Nanobody design against Activator of Hsp90 ATPase homologue 1/2-like C-terminal domain-containing protein

Target sequence: MENTQNPPAEIDTDAFVVRRTIRIAAPREKVWRTVTEPELVSQWFGRITLEGTGAGAVGTIGWPGERRVPIRVETFVPTTEVSYRWCNEEGPLSETVDDERATVFTFTLEDAPGGTQLTVVETGFGGTSDPQQMMADHRGGWDAELDKLVALLERGA

Starting nanobody, numbered sequentially along its chain: QVQLQESGGGLVQAGGSLRLSCTTSGLTFSLYAMSWFRQAPGEEREFVGAIRSSGGSTDYADSVKGRFTISRDNAKNTFYLQMNSLKTEDTAVYYCAAISPFGRRLSGDYGYWGQGTQVTVSS

Computed backbone of the complex, before any changes:
Amino acid sequence: MENTQNPPAEIDTDAFVVRRTIRIAAPREKVWRTVTEPELVSQWFGRITLEGTGAGAVGTIGWPGERRVPIRVETFVPTTEVSYRWCNEEGPLSETVDDERATVFTFTLEDAPGGTQLTVVETGFGGTSDPQQMMADHRGGWDAELDKLVALLERGA
Amino acid sequence: QVQLQESGGGLVQAGGSLRLSCTTSGLTFSLYAMSWFRQAPGEEREFVGAIRSSGGSTDYADSVKGRFTISRDNAKNTFYLQMNSLKTEDTAVYYCAAISPFGRRLSGDYGYWGQGTQVTVSS
């Protein structure tokens, strides 16, 4: 809110990481619910369904008309950090997360003037069949989807 | 709501060229990766090539590399396939498709599809 728009996602080619840090003019608790509760995540990201809560919850995620992929919650530190493991790798799709071909994305929340700072870090691309292509796709994805998250959370003001 | 419409198909002699267009409406075009697929009679639909959202990175099936070029014009919400050095094996219905940035580019993973345009390459 303080200045123009949030910066785009970045790729660290050597580390096989995609990262983006954004500011959201919304309380940290509201941001937390919106990136962790399946019904709220589904409003800005892919439609996610999960069995269970917190670390170890498993399910699927997908966008309209697209094939759904398996997803699992890896870490869960209320109001602070949540990570998800998922497999978007080309080729045969299993019903559960294939850890060797999966990536992990982690949302970290911090208080910031006027709202919340959210950082996404996605790792694990080095284990995929085409890391450079997948990182490029996911960089664009984090740009697009996090802008929708900001719009969703700030529209209610 | 979302519509993808192909155009530019037709009959062309082997060795010739043809340019297909895919016009989109009802989606935020710059956020989607766009792909061309084709389906010959009796065959399954196959990937031809894709261009990512802003940034212009492209991928091509081996069978068309060096002959086909994909581009996009975000101002016109339009996605193109330039086909050069056409062969009879390129005869097919060509489909444009759109997929989210996290989606898998294989057939059946795309959320939006056009109705197709026929390309026929005569010998």

All structures and effects on binding are a prediction model's presumably reasonable guesses, not measurements.

What happens when the binder changes I to P at position 99, P to H at 101 and L to K at 106? The original residues, all in CDR3, rest against target E66, G141 and E90, respectively. Predicted affinity falls sharply, and the starting nanobody remains the working design. The variant cannot be placed reliably on the target, so contacts offer no explanation, though relocating a proline may reshape the loop.

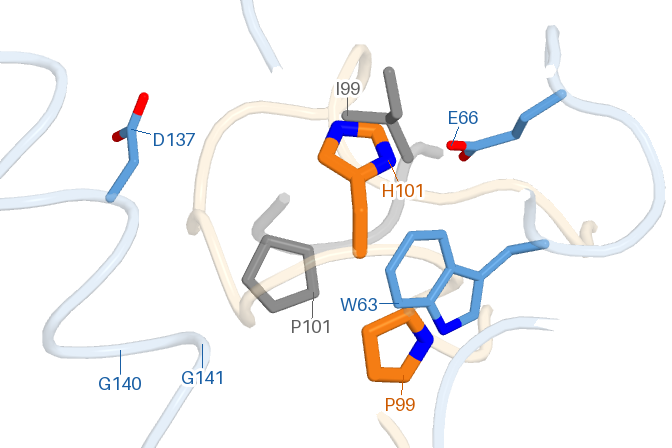
P to H at position 101 and I to P at 99 near target E66 and G141, with old side chains gray, new ones orange and target residues blue. Here and below, any dashes link polar atoms that lie close in one sampled model; the text follows the consensus of the predictions, so the two can differ.

How does the binder fare with L to I at position 106 and G to A at 111, both in CDR3? L106 lies against target E90, while G111 grazes target P64, G65 and E66. Predicted affinity falls, and neither change is kept. I106 retains its contact, A111 meets G65, and binder D109 gains a salt bridge to target R67, so the contacts do not explain the decline.

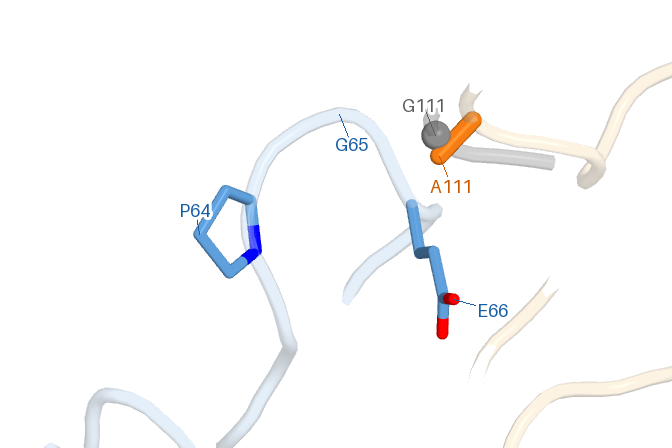
G to A at position 111, beside target P64, G65 and E66.

What follows from L to G at position 31 in CDR1 and Y to N at 112 in CDR3? The leucine contacts target A144, and the tyrosine brushes target P64. Predicted affinity is essentially level, and the working design stays. G31 hardly reaches A144 and N112 has no lasting contact, suggesting that neither original side chain contributes much here.

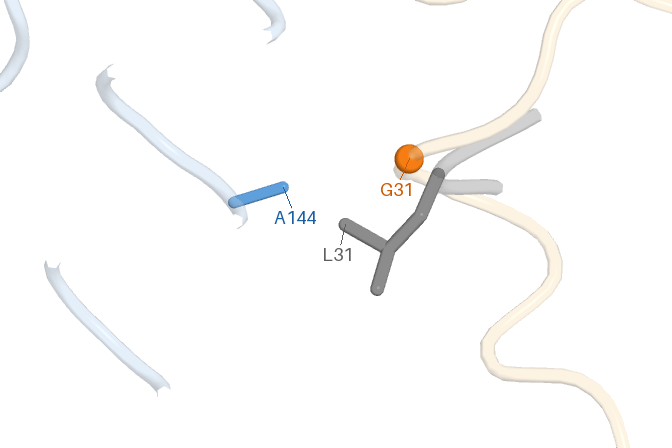
L to G at position 31, beside target A144.

What is the effect of R to K at position 105 and D to S at 109 in CDR3? R105 forms a salt bridge with target D137 and a backbone hydrogen bond to target E90, while D109 skims target G65 through R67. Predicted affinity holds about steady, and the changes are not adopted. K105 preserves both interactions and S109 stays peripheral, so either positive side chain seems able to serve D137.

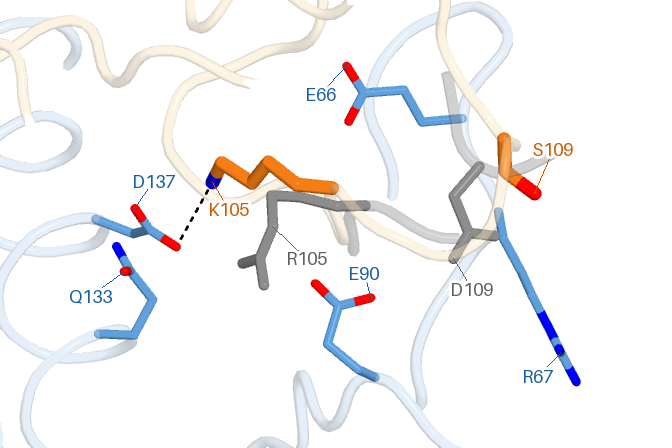
R to K at position 105 and D to S at 109, with target R67, E90 and D137.

How does a design with S to I at position 100, F to L at 102 and G to K at 103 compare? In CDR3, S100 touches target W63 and hydrogen-bonds to target E66, which G103 grazes. F102 sits in a pocket of target F45, W63, W86, H138, G141, W142 and E145. There is a large fall in predicted affinity, and the design is set aside. No dependable complex emerges, but leucine may fill that aromatic pocket poorly, and isoleucine lacks serine's hydrogen-bonding hydroxyl.

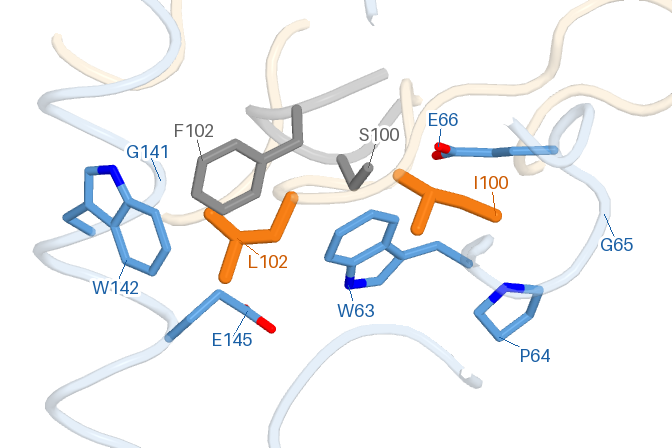
F to L at position 102 and S to I at 100, laid onto the working design's pose, with target W63, E66, W142 and E145.

What if CDR3 takes R to S at position 104 and Y to H at 110? R104 contacts target N88, E90 and L93 and hydrogen-bonds to the backbone of E89 and G91; Y110 lightly touches target G65 and E66. Predicted affinity falls, so both are dropped. S104 hydrogen-bonds to E90 and H110 engages target G62, W63 and E66, but the binder shifts. Its I99 and S100 lose contacts with E66 and W63, which may outweigh the gains.

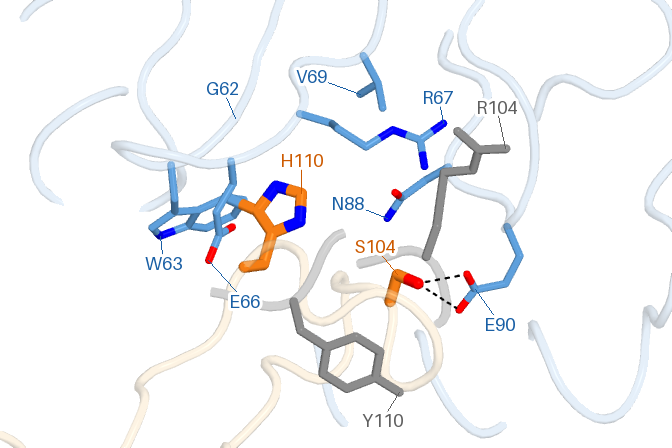
R to S at position 104 and Y to H at 110, with target W63, E66, N88 and E90.

What comes of A to V at position 33 in CDR1, with P to F at 101 and L to S at 106 in CDR3? A33 has no consistent contact, P101 meets target G141, and L106 meets target E90. Predicted affinity rises sharply, and this becomes the working design. F101 spreads across target D137, G140, G141 and A144, while V33 and S106 make only glancing contacts. Binder R105 trades its hydrogen bond to E90 for one to target Q133. The two glycines probably leave room for a flat ring against the target helix, although the three changes cannot be separated.

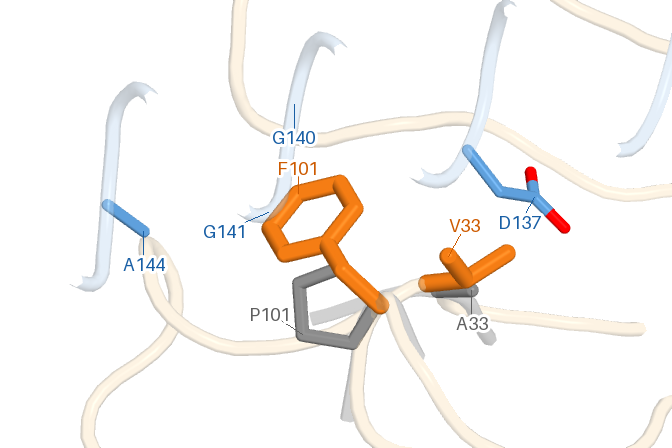
P to F at position 101 and A to V at 33, with target D137, G140, G141 and A144.

How does this design respond to V to A at position 33 and I to P at 99? V33 just reaches target D137, and I99 rests on target E66. Predicted affinity falls steeply, so V33 and I99 stay. A33 loses touch with the target, P99 only grazes E66, and the binder moves, taking F101 from target D137 and G140 toward F45, W63 and W86. Proline's constrained backbone may redirect the loop.

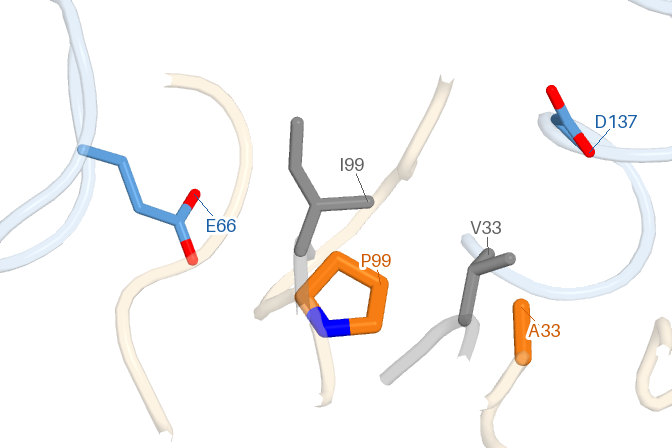
I to P at position 99 and V to A at 33, with target E66 and D137.

What about M to Y at position 34 in CDR1 and R to Q at 104 in CDR3? M34 has no regular contact. R104 now touches target V69 and N88 and hydrogen-bonds to the backbone of G91, with target R67 nearby. Predicted affinity rises, and both changes enter the working design. Q104 keeps the V69 and N88 contacts and hydrogen-bonds to the backbone of target C87 and E89. A neutral amide plausibly relieves repulsion from R67 while offering more reach than serine. Y34 stays off the target, though it could contribute indirectly.

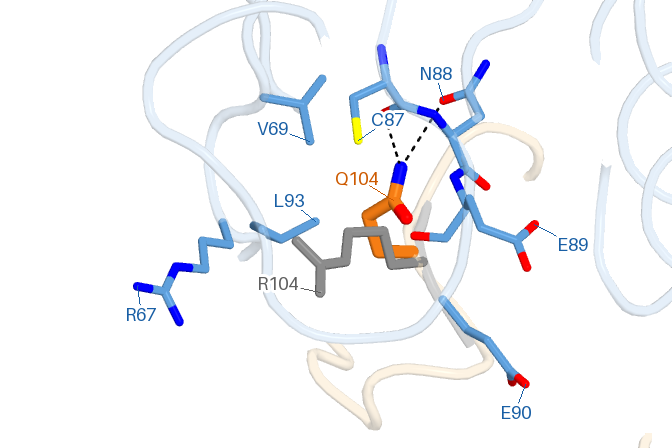
R to Q at position 104, with target R67, V69, C87, N88 and E89.

Where do F to I at position 101, S to T at 106 and Y to R at 112 lead? F101 covers the target helix from D137 to A144, S106 brushes target E89 and E90, and Y112 skims target P64. A large fall in predicted affinity leaves the working design in place. I101 reaches only D137 and G141, T106 has no lasting contact, and R112 hydrogen-bonds to the backbone of P64. A smaller, branched side chain probably covers the helix less well than the ring.

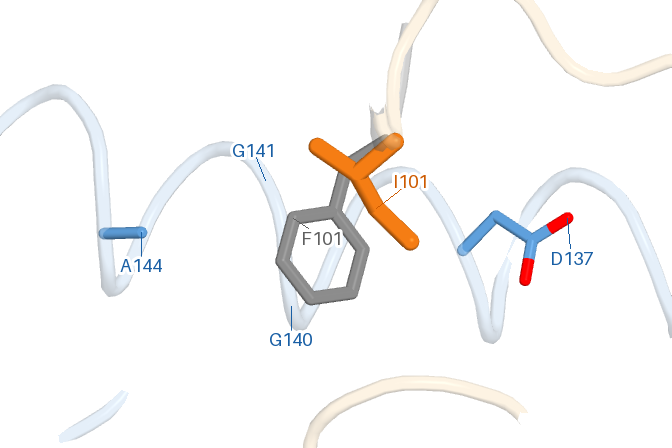
F to I at position 101, with target D137, G140, G141 and A144.

What happens with F to L at position 101, R to Y at 105 and Y to D at 112? F101 lies along the same helix, R105 hydrogen-bonds to target Q133 and pairs with D137, and Y112 is at the edge of target P64. Predicted affinity falls heavily, and none is retained. L101 misses target G141 and A144, while D112 remains marginal. Y105 touches target M134 and hydrogen-bonds to D137 but cannot form a salt bridge. Reduced helix coverage and the lost charge pair may both matter.

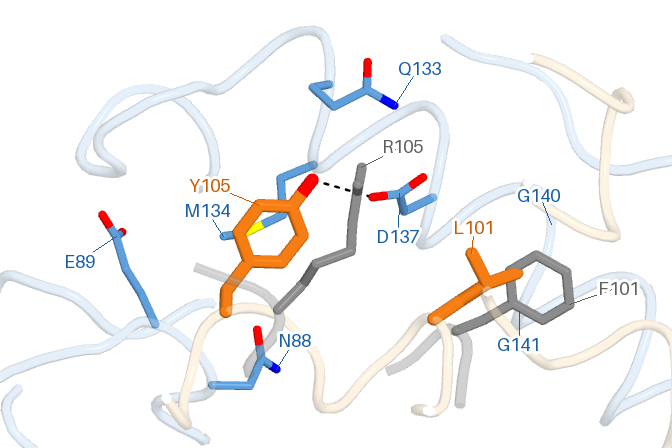
F to L at position 101 and R to Y at 105, with target Q133, M134, D137 and G140.

How do L to V at position 31, S to T at 100 and F to Y at 102 affect the design? L31 now contacts target K148, S100 engages target W63 and E66, and F102 occupies the aromatic pocket. Predicted affinity falls far below that of the working design, which is kept. The variant's placement is too uncertain to read contacts from. Tyrosine's extra hydroxyl or threonine's extra methyl may crowd a closely fitted site.

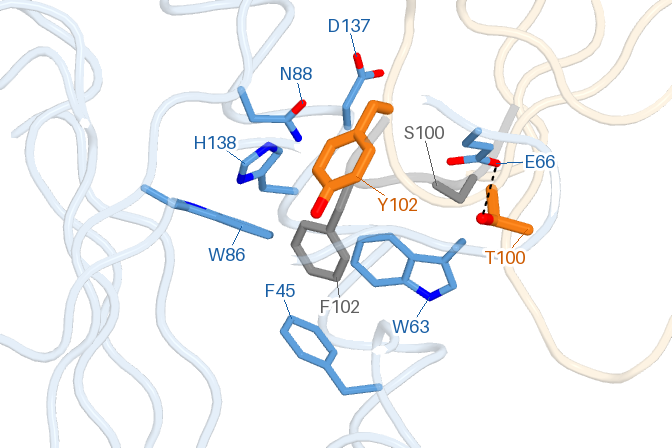
F to Y at position 102 and S to T at 100, with target F45, W63, E66 and W86.

What results from V to Y at position 33, S to D at 106 and Y to I at 112? The original residues lightly touch target D137, the E89 and E90 pair, and P64, respectively. The changes are discarded after predicted affinity falls sharply. Y33 has no steady contact, I112 still grazes P64, and D106 puts a negative charge close to E90. Repulsion there is a plausible cause, and binder R52 also loses its packing against target A136 and D137.

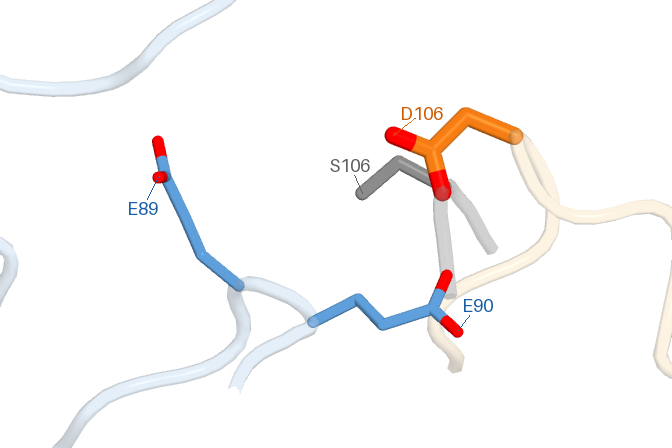
S to D at position 106, beside target E89 and E90.

What do I to V at position 99 and S to D at 107 do in CDR3? I99 leans on target E66, and S107 brushes target E90. Predicted affinity falls by a wide margin, so neither goes forward. V99 still meets E66 and D107 makes no lasting contact, but binder Q104 loses interactions with target V69, C87 and N88. Either the shorter side chain or the added charge near an acidic loop could be unsettling CDR3.

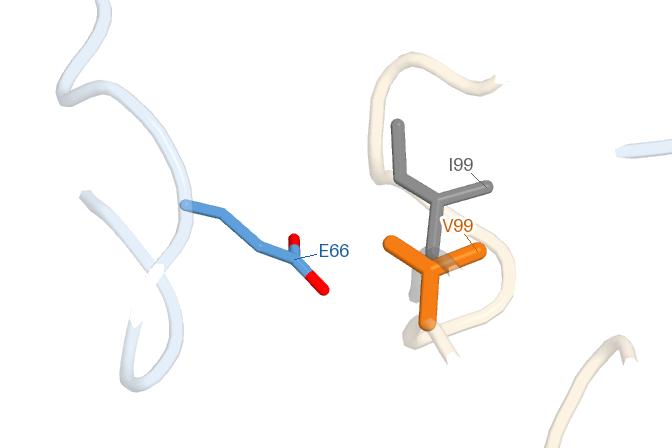
I to V at position 99, beside target E66.

How does the binder respond to S to Y at position 54 in CDR2, with I to D at 99 and S to N at 100? S54 skims target G140 and D143, I99 contacts target E66, and S100 touches target W63 and hydrogen-bonds to E66. Predicted affinity falls steeply, and the working design is unchanged. With no trustworthy arrangement of the complex, any reason is tentative: aspartate may repel E66, and asparagine may not fit serine's place.

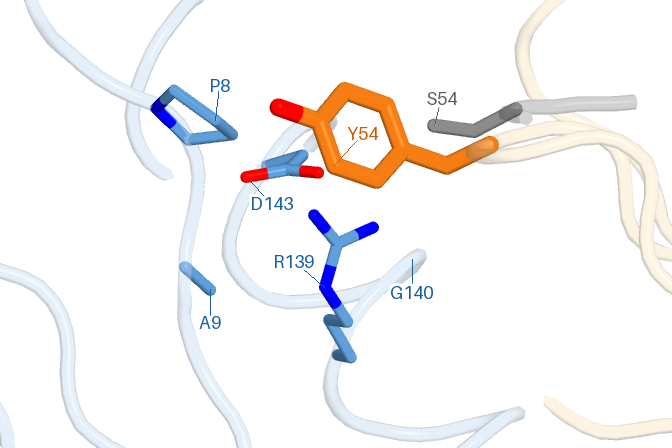
S to Y at position 54, laid onto the working design's pose, with target R139, G140 and D143.

What if the changes are I to V at position 99, F to W at 102 and S to F at 107? I99 meets target E66, F102 fills the aromatic pocket, and S107 grazes target E90. The fall in predicted affinity is large, and all three are dropped. W102 keeps the pocket contacts and adds hydrogen bonds to target N88 and E145, V99 retains E66, and F107 finds no steady partner. The pocket contacts do not explain the result, but binder Q104 loses its hold on target V69 and C87, which may contribute.

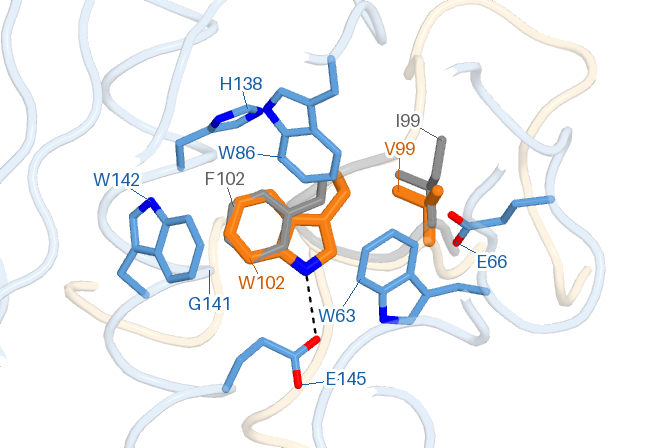
F to W at position 102 and I to V at 99, with target W63, E66, W86, W142 and E145.

How does a design with S to F at position 54, S to K at 100 and F to L at 101 fare? S54 lightly touches target G140 and D143, S100 engages target W63 and E66, and F101 covers the target helix. Predicted affinity falls greatly, and the design is not adopted. Its position on the target is unresolved, though losing both the small hydroxyl side chain and the ring is a plausible cause.

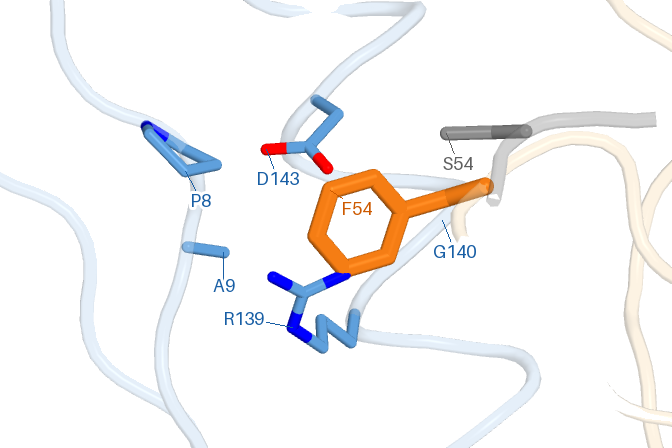
S to F at position 54, laid onto the working design's pose, with target R139, G140 and D143.

What follows from I to V at position 99, R to P at 105 and S to T at 107? I99 rests on target E66, R105 bonds with target Q133 and D137, and S107 just reaches target E90. Predicted affinity falls sharply, so the working design stands. V99 and T107 contact E66 and E90, but P105 hardly touches D137, and binder F101 loses that contact too. Proline removes the salt bridge and may also distort the loop.

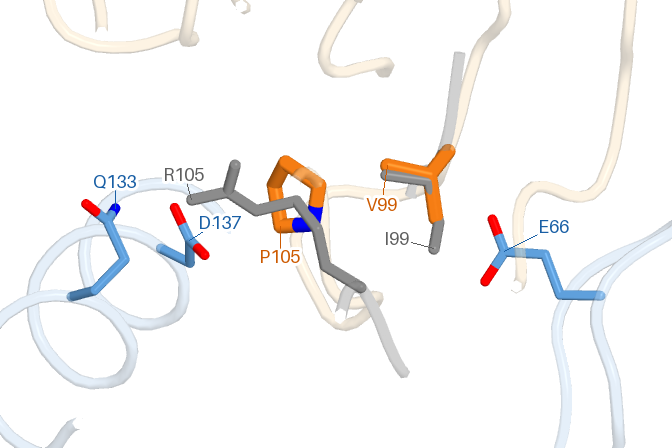
R to P at position 105 and I to V at 99, with target E66, Q133 and D137.

The best design overall carries A to V at position 33, M to Y at 34, P to F at 101, R to Q at 104 and L to S at 106. Its predicted affinity is far above the starting nanobody's, and its interface is modelled with confidence.

Final sequence: QVQLQESGGGLVQAGGSLRLSCTTSGLTFSLYVYSWFRQAPGEEREFVGAIRSSGGSTDYADSVKGRFTISRDNAKNTFYLQMNSLKTEDTAVYYCAAISFFGQRSSGDYGYWGQGTQVTVSS

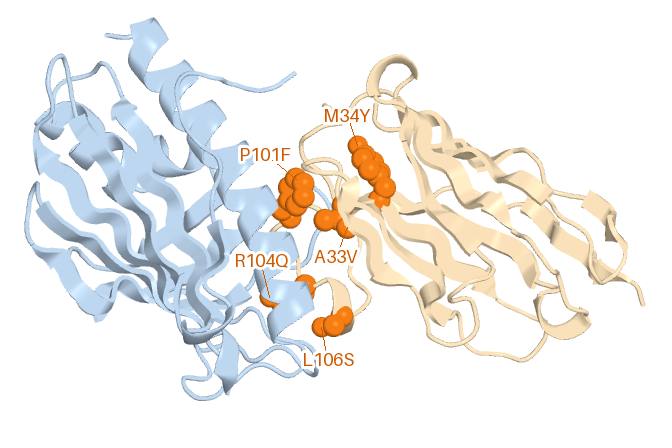
The whole final complex, with the target pale blue, the binder pale orange and the side chains that differ from the start as orange spheres.

The predictions favor an interface carried by CDR3. Phenylalanine at binder position 101 covers the target helix around G140 and G141, and another at 102 fills the aromatic pocket. Isoleucine at 99 and a small, hydrogen-bonding serine at 100 engage target E66. Neutral glutamine at 104 bonds to the target backbone near R67, while a positive side chain at 105, arginine or apparently lysine, joins binder R52 in pairing with target D137.

The predictions disfavor designs with proline at 99 or 105, larger residues at 100, aliphatic replacements for either ring, or acidic residues near target E66 and E90. Even valine at 99 and tyrosine or tryptophan at 102 appear only in designs with much lower predicted affinity. Because every design combines changes, these preferences for single positions remain inferences.